The binder covered a largely acidic surface on the YopX protein domain-containing protein of Tamlana carrageenivorans. Loops formed most of this surface, with contributions from helix and strand, and its aspartates and glutamates were interspersed with aromatic and other nonpolar side chains.

Target sequence: MDREIKFRFWDKTLNKMIYRALLPYDCEHKDIKVMQFTGFKDCKGVDIYEGDILTSIDIFDKSEQVYWCETYGGWMLDMTDSQDQKDGTVLGSDLEDFQFYVSGNIYENK

Starting design, an 85-residue minibinder: SPEELREAKRLAKEIAEEARREGLEPKVDFIGNLRGEEGARALAEALDSNAVFLEILEDEDGNLVVVVAKREGNKLIIEIIVIRA

The two are predicted to dock like this:
């Protein structure tokens, strides 16, 4: 059984999100920000990537940011407005408890 | 901790569902990452409110997640408050 491994890139120069296989060349550019597919889909079947912004249909008006948490070793949702410390829940657990949809990401919404 | 925050989210969902069944309009707000005096004030305000629901979850490090629900007319305001030790 294979887990799907894929990435997307934010190209700072083009101001564009790119969905394709990584090339060695992409990894060497300073203007490229690589984001990993989390392995999860939102409630509409959309792939959830690192840096995505999720909105709960059911409970919260507040957006939550997908991030990798080194301490917990996994993908988490950040509920905080603070940039200093994150208050987060485990992505997989939250997807079982709530309906989320991808409403943006940290690059394209600015 | 993530466990307490997940439980707080589950509580908020349950309270919101009950509010809808009773004809109220639920709204869930998140107020996170408070500490020191801000944290103490938020806790005091939750305890001093005329809340219809109040639960305080504490993790092993002394951090708190507070779930408080207050009725305001036809609305039920549900707050999840994270207070760091």
């Amino acid at each position: 059984m294979d887990r799907e491994i894929k990435f997307r890139f934010w190209d700072k120069t083009l101001n564009k999100m790119i969905y394709r296989a990584l090339l060695p060349y992409d990894c060497e550019h300073k203007d490229i920000k690589v984001m990993q597919f989390t392995g999860f889909k939102d409630c509409k079947g959309v792939d959830i990537y690192e840096g995505d912004i999720l909105t709960s249909i059911d409970i919260f008006d507040k957006s939550e940011q997908v991030y990798w948490c080194e301490t917990y070793g996994g993908w988490m949702l950040d509920m905080t407005d603070s940039q200093d410390q994150k208050d987060g829940t485990v992505l997989g657990s939250d997807l079982e408890d709530f309906q989320f949809y991808v409403s943006g990401n940290i690059y394209e919404n600015k | 901790s993530p466990e307490e925050l997940r439980e707080a989210k589950r509580l908020a969902k349950e309270i919101a569902e009950e509010a809808r069944r009773e004809g109220l309009e639920p709204k869930v707000d998140f107020i996170g990452n408070l500490r020191g005096e801000e944290g103490a004030r938020a806790l005091a305000e939750a305890l001093d409110s005329n809340a219809v629901f109040l639960e305080i979850l504490e993790d092993e490090d002394g951090n708190l997640v507070v779930v408080v629900a207050k009725r305001e007319g036809n609305k039920l305001i549900i707050e999840i408050i994270v207070i760091r030790a």

The binder's first helix supplied many of the starting contacts. Its K9 lay against the target's F60, M79, T89 and F98 and formed salt bridges to E64 and D94, while binder R6 and R10 paired with target D97. Strand and loop residues of the binder covered the target's I59, F60 and K62 and parts of the stretch from M79 to D87. All structures and effects described here came from computation, not from experiment. Each step applied one or more substitutions to the incumbent, the best design up to that point.

## Step 1: K9R and R35F

K9R with R35F gave a poorer predicted binder than the starting design. Arginine at binder position 9 kept the lysine's salt bridges and its hydrogen bond to target T89, but no longer packed against that threonine. In a binder loop, F35 only grazed target Q85, to which R35 had hydrogen-bonded. Binder L5 and N33 also lost contacts. Either substitution could have been responsible, and neither was kept.

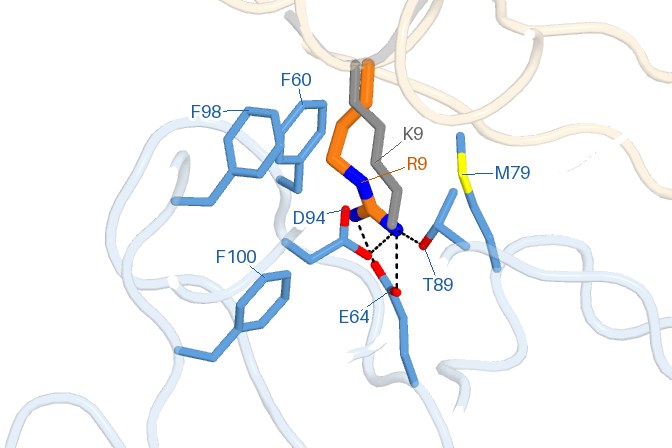
K9R among target residues including E64, T89, D94 and F98, with the old side chain in gray, the new one in orange and the target's residues in blue. Here and below, any dashes link polar atoms that lie close in one sampled model; a bond that most other predictions lack is treated as absent in the text.

## Step 2: R20L and V82R

Predicted affinity increased with R20L and V82R, and both entered the incumbent. On the first helix, L20 gave up a hydrogen bond to the backbone of target D58 and rested against F60. On the fourth strand, R82 replaced the valine's contact with target D87 by a salt bridge to D78. A positive charge plausibly suited this acidic patch, although its effect could not be separated from the leucine's. The gain came despite some lost packing at binder L5 and K9.

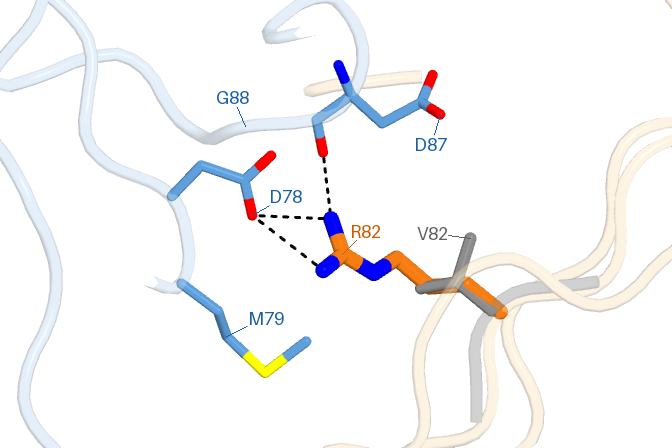
V82R beside target D78, M79, D87 and G88.

## Step 3: P2S, K9R and V66I

The combination of P2S, K9R and V66I was a far poorer predicted binder and was dropped. It could not be placed reliably on the target, so its contacts were unknown. In the incumbent, P2 lay against target Y72 and M76, K9 bridged target E64 and D94, and V66 on the third strand made no consistent contact. The two helix substitutions were the more obvious suspects, but an effect of I66 on the fold remained possible.

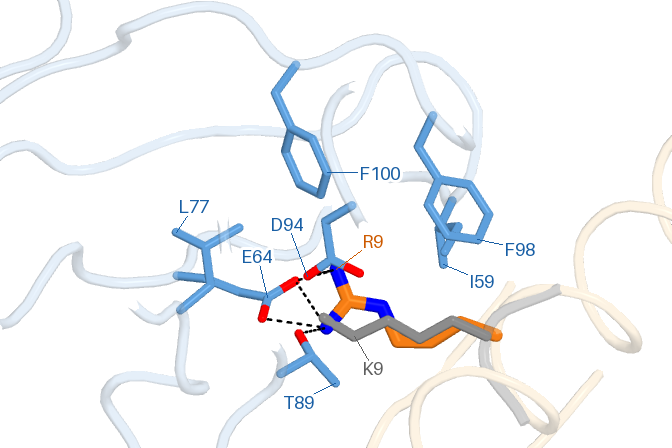
K9R with nearby target residues, including I59, E64, T89 and D94.

## Step 4: P2T, R6Y and D29R

Together, P2T, R6Y and D29R decreased predicted affinity, and the incumbent stood. Binder T2 lost target Y72, retained M76 and hydrogen-bonded to the backbone of G88. Binder Y6 offered a hydrogen bond to target D97 in place of salt bridges to E96 and D97. On the first strand, R29 broke the pairing with target K62, and binder R10 and R82 lost their salt bridges too. The missing charge pairs probably outweighed the new hydrogen bonds and some added packing on target M79.

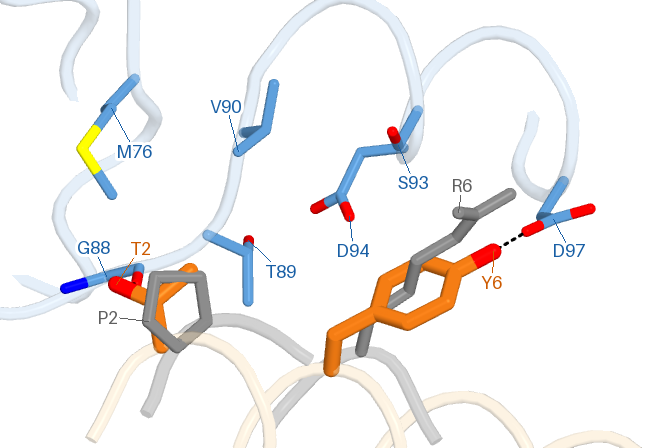
R6Y and P2T with target residues including M76, G88, S93 and D97.

## Step 5: R10E

R10E alone made a poorer predicted binder and was not retained. The arginine on the first helix had lain against target D97 and formed a salt bridge with it. Glutamate put a negative charge beside the same aspartate, most likely turning attraction into repulsion.

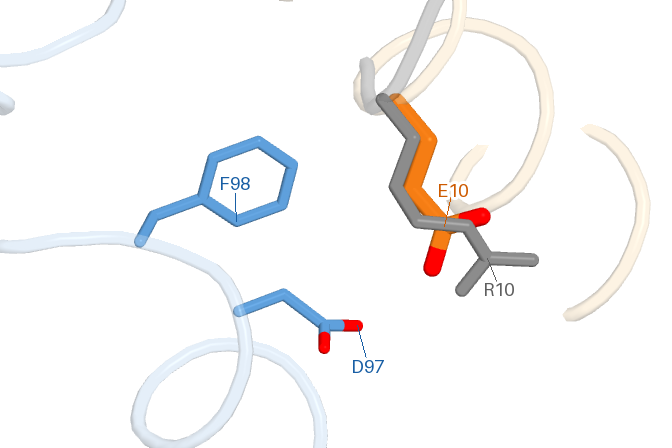
R10E next to target D97 and F98.

## Step 6: S1F

With S1F at the binder's N-terminus, predicted affinity decreased, so serine stayed. S1 had only brushed target Y72, whereas the phenylalanine settled against target D87, as did binder N33. These added contacts did not explain the decline, although covering a carboxylate with a nonpolar ring can carry a desolvation cost.

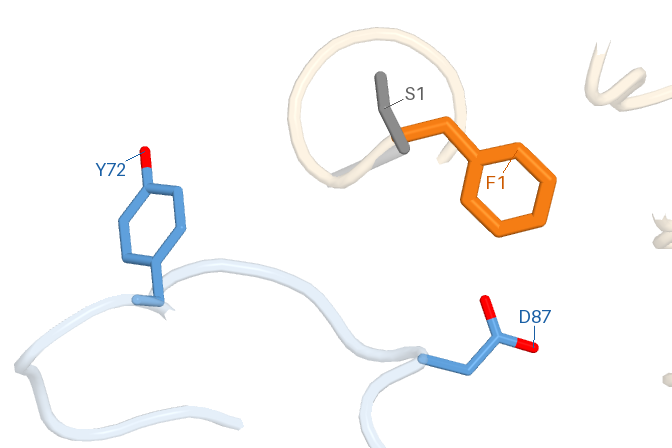
S1F with target Y72 and D87.

## Step 7: V28Q

Predicted affinity decreased sharply with V28Q, which was discarded. The valine on the first strand had touched target I59 while its backbone hydrogen-bonded to K62. No dependable binding arrangement emerged for the variant. A longer, polar side chain presumably fitted badly at this nonpolar contact, and losing a good strand former may also have unsettled the binder's sheet.

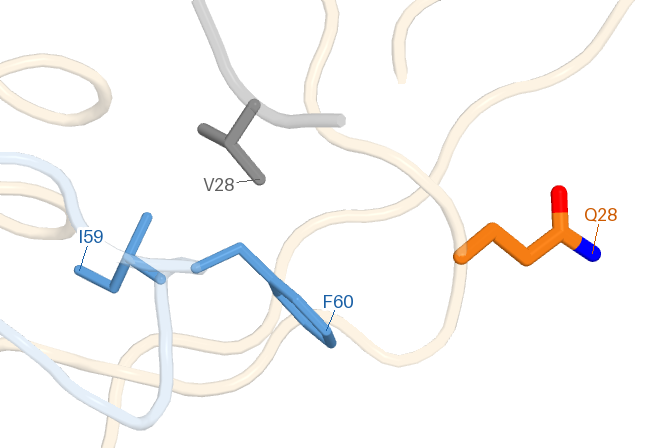
V28Q near target I59 and F60, with the variant superimposed on the earlier design's pose.

## Step 8: D29W

D29W left predicted affinity essentially unchanged and did not displace the incumbent. The binder's aspartate had paired with target K62, while the tryptophan found no lasting partner. Binder K9 gained contact with target F60. The salt bridge at position 29 therefore appeared dispensable, which suggested that its loss alone did not account for step 4.

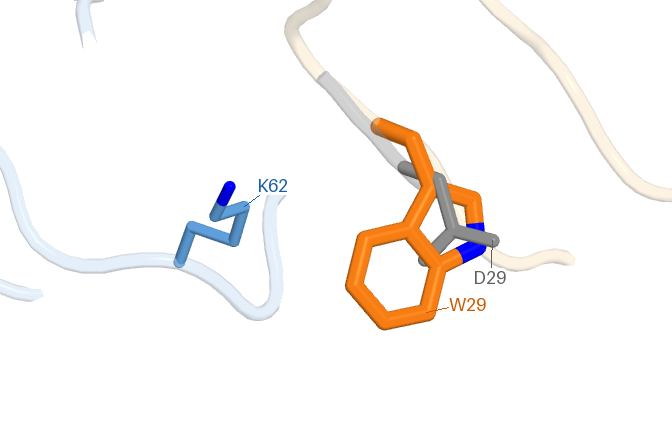
D29W beside target K62.

## Step 9: K9T

The single substitution K9T produced a much poorer predicted binder, and lysine was retained. K9 had packed against target I59, T89 and F98, hydrogen-bonded to T89 and paired with both E64 and D94. With threonine, the binder's position on the target became uncertain. A short, neutral side chain probably could neither span the nonpolar surface nor satisfy the acids.

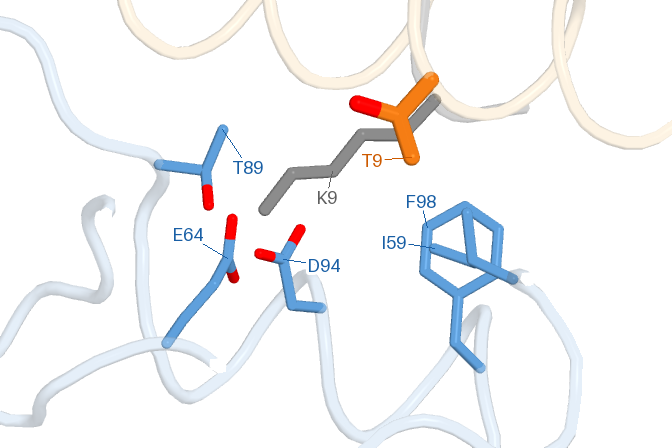
K9T among target I59, E64, T89, D94 and F98.

## Step 10: F30L and R84Q

F30L with R84Q was neither a better nor a poorer predicted binder, and the pair was not adopted. On the first strand, L30 kept the contact with target M79 and made a backbone hydrogen bond to K62, but lacked the ring's packing on K62 and E64. Near the C-terminus, Q84 lost the salt bridge to target D87. New contacts from binder K9, K27 and N33 may have offset these losses.

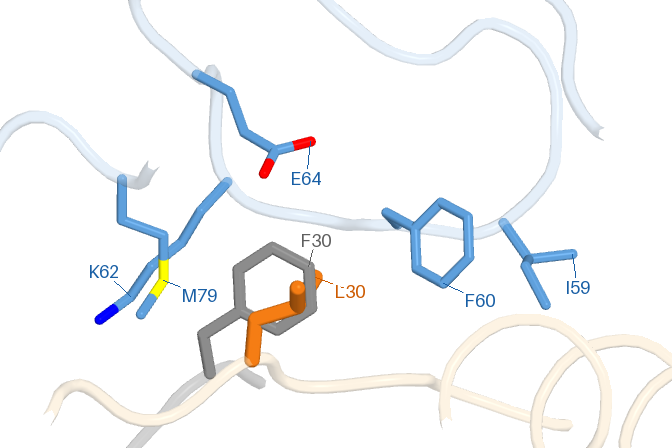
F30L with target I59, F60, K62, E64 and M79.

## Step 11: L5H and R82S

Predicted affinity held about level after L5H and R82S, leaving the incumbent in place. Position 5 on the binder's first helix moved its contacts from target G88 and T89 to M79 and D87. Binder S82 exchanged the salt bridge to target D78 for a hydrogen bond and packing with D87. Binder K9 and N33 also gained contacts, so one set of interactions seemed to compensate for another.

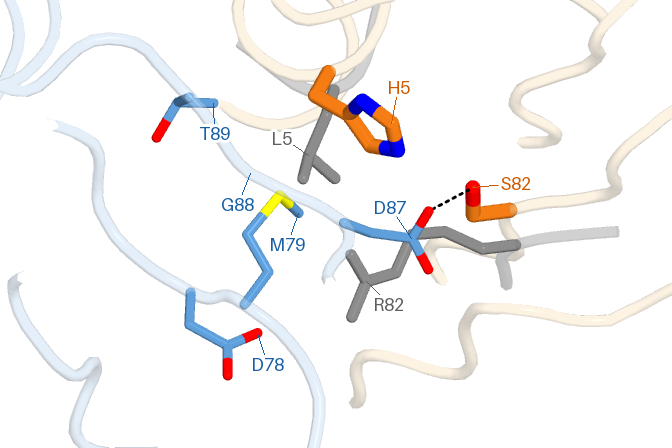
L5H and R82S with target D78, M79, D87, G88 and T89.

## Step 12: L5F, R6Y and K9R

A large decrease in predicted affinity followed L5F, R6Y and K9R, and all three were rejected. The original helix residues had formed a continuous contact face, with L5 on target G88 and T89, R6 paired with target E96 and D97, and K9 with target E64 and D94. The modelled complex was too uncertain to show what replaced these contacts. Crowding by larger side chains and the lost charge at position 6 were both plausible causes.

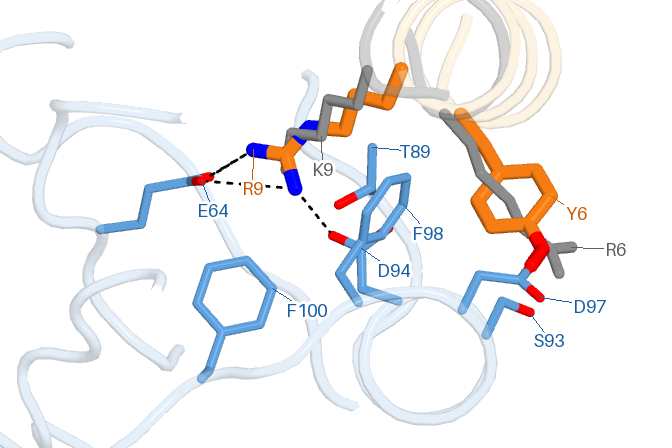
K9R and R6Y with target residues including E64, S93, D94 and D97.

## Step 13: K9M

K9M yielded a poorer predicted binder and was set aside. Methionine held none of the lysine's contacts, and the binder shifted on the target. Binder R10 stopped packing on target D97, and binder R82 parted from target D78. Because methionine approximates lysine's length without its charge, the result suggested that the amino group's bonds to target E64, D94 and T89 helped locate the whole binder.

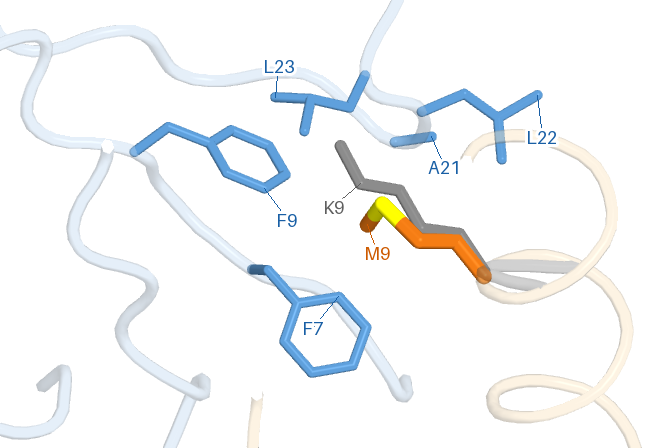
K9M with target F7, F9, A21, L22 and L23, the old binder being superimposed on the new pose.

## Step 14: S1V and K13F

S1V and K13F greatly decreased predicted affinity, and neither was carried forward. Binder V1 gained packing against target Y72, M76, T89 and V90. On the first helix, F13 touched target D58, F60 and F98, but lacked the lysine's salt bridge to D58 and hydrogen bond to the D97 backbone. Binder P2, R10 and R82 also lost contacts. The added nonpolar packing apparently could not replace the polar interactions, although neither substitution was tested alone.

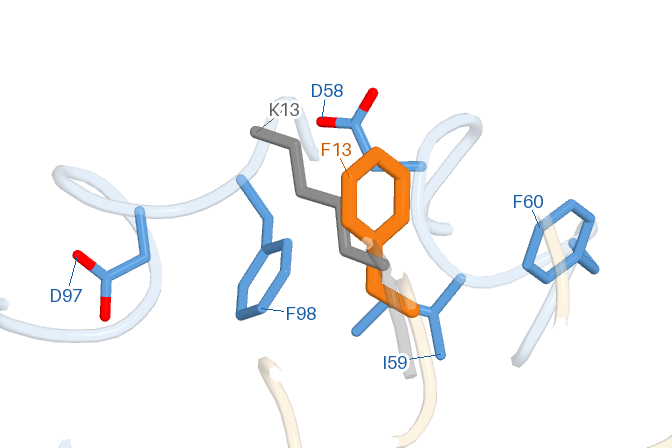
K13F among target D58, I59, F60, D97 and F98.

## Step 15: A46L

A46L, on the second helix, gave a better predicted binder that became the incumbent. Neither alanine nor leucine made a persistent contact with the target. Elsewhere, binder L5 and K9 gained packing on target M79, while L5 left target T89 and binder R82 lost its bridge to target D78. The larger side chain may have adjusted the binder's internal packing, but the contacts offered no direct explanation.

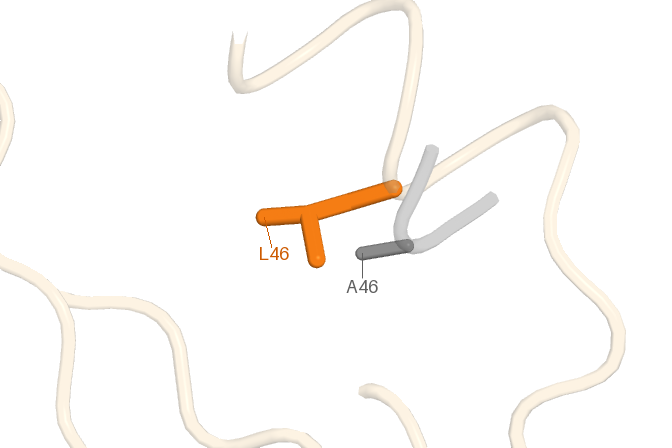
A46L, with no target residue near enough to be drawn.

## Step 16: K9R, V28H and F30S

Against the new incumbent, the variant with K9R, V28H and F30S was a far poorer predicted binder and went no further. Binder V28 had covered target I59 and F60, and binder F30 had covered target F60, K62, E64 and M79, adjoining the site occupied by K9. No trustworthy placement was found for the variant. Polar replacements probably disrupted this nonpolar cluster, in line with V28Q, though K9R could also have contributed.

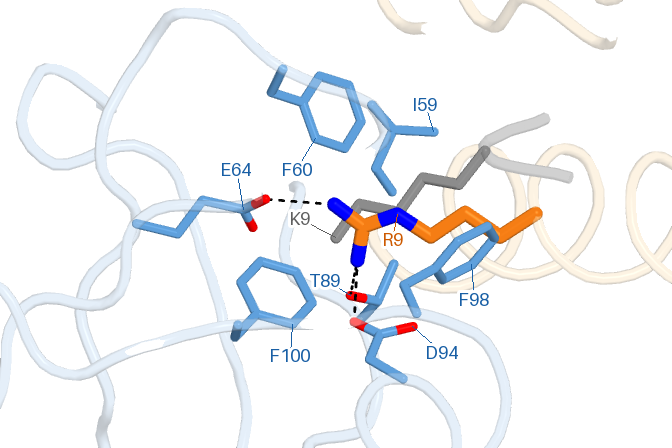
K9R with target residues including F60, E64, D94 and F98.

## Step 17: G32F, R84K and A85P

G32F, R84K and A85P increased predicted affinity, and all were kept. In a binder loop, G32 had scarcely reached target D81, whereas F32 lay against M79, T80 and D87. Binder K84 preserved the salt bridge to target D87, and position 85 still had no regular partner. The new aromatic packing was the most visible explanation, but no variant isolated it.

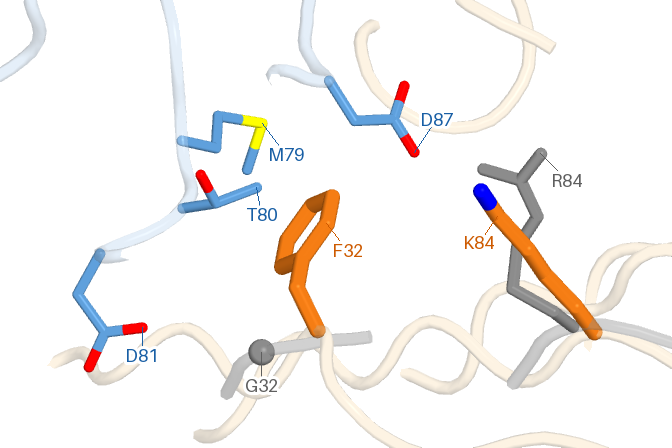
G32F and R84K with target M79, T80, D81 and D87.

## The final design and the target's preferences

The best design came from step 17 and carried R20L, G32F, A46L, V82R, R84K and A85P. It was a far better predicted binder than the start, and its interface was modelled with confidence.

Final sequence: SPEELREAKRLAKEIAEEALREGLEPKVDFIFNLRGEEGARALAELLDSNAVFLEILEDEDGNLVVVVAKREGNKLIIEIIRIKP

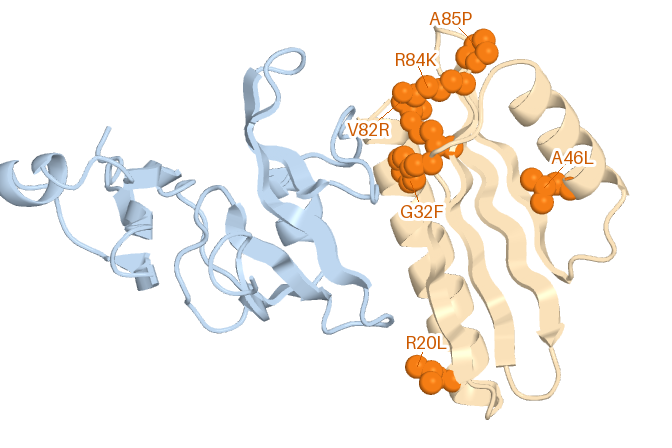
The final complex, with the target in pale blue, the binder in pale orange and the side chains that differ from the start as orange spheres.

The predictions favored a positively charged face on the binder's first helix. The clearest preference was for lysine at position 9, pairing with target E64 and D94 while packing on M79, T89 and F98. Threonine and methionine each lowered predicted affinity, as did every variant with arginine there, although arginine was never tried alone. Binder R6, R10 and K13 engaged the surrounding target acids D58, E96 and D97, and each variant that removed one of these charges fared worse.

Beside that helix, the predictions favored nonpolar side chains: binder P2 on target Y72 and M76, V28 on target F60, and L5, F30, F32 and I80 around target M79, with binder L46 away from the interface. Binder R82 and K84 both ended up paired with target D87, though positions 5, 29, 30, 82 and 84 tolerated some changes. The changes to avoid, on this computed evidence, were replacing K9, placing an acid opposite target D97, putting a polar residue at position 28 or phenylalanine at position 1, and trading the helix's salt bridges for aromatic bulk.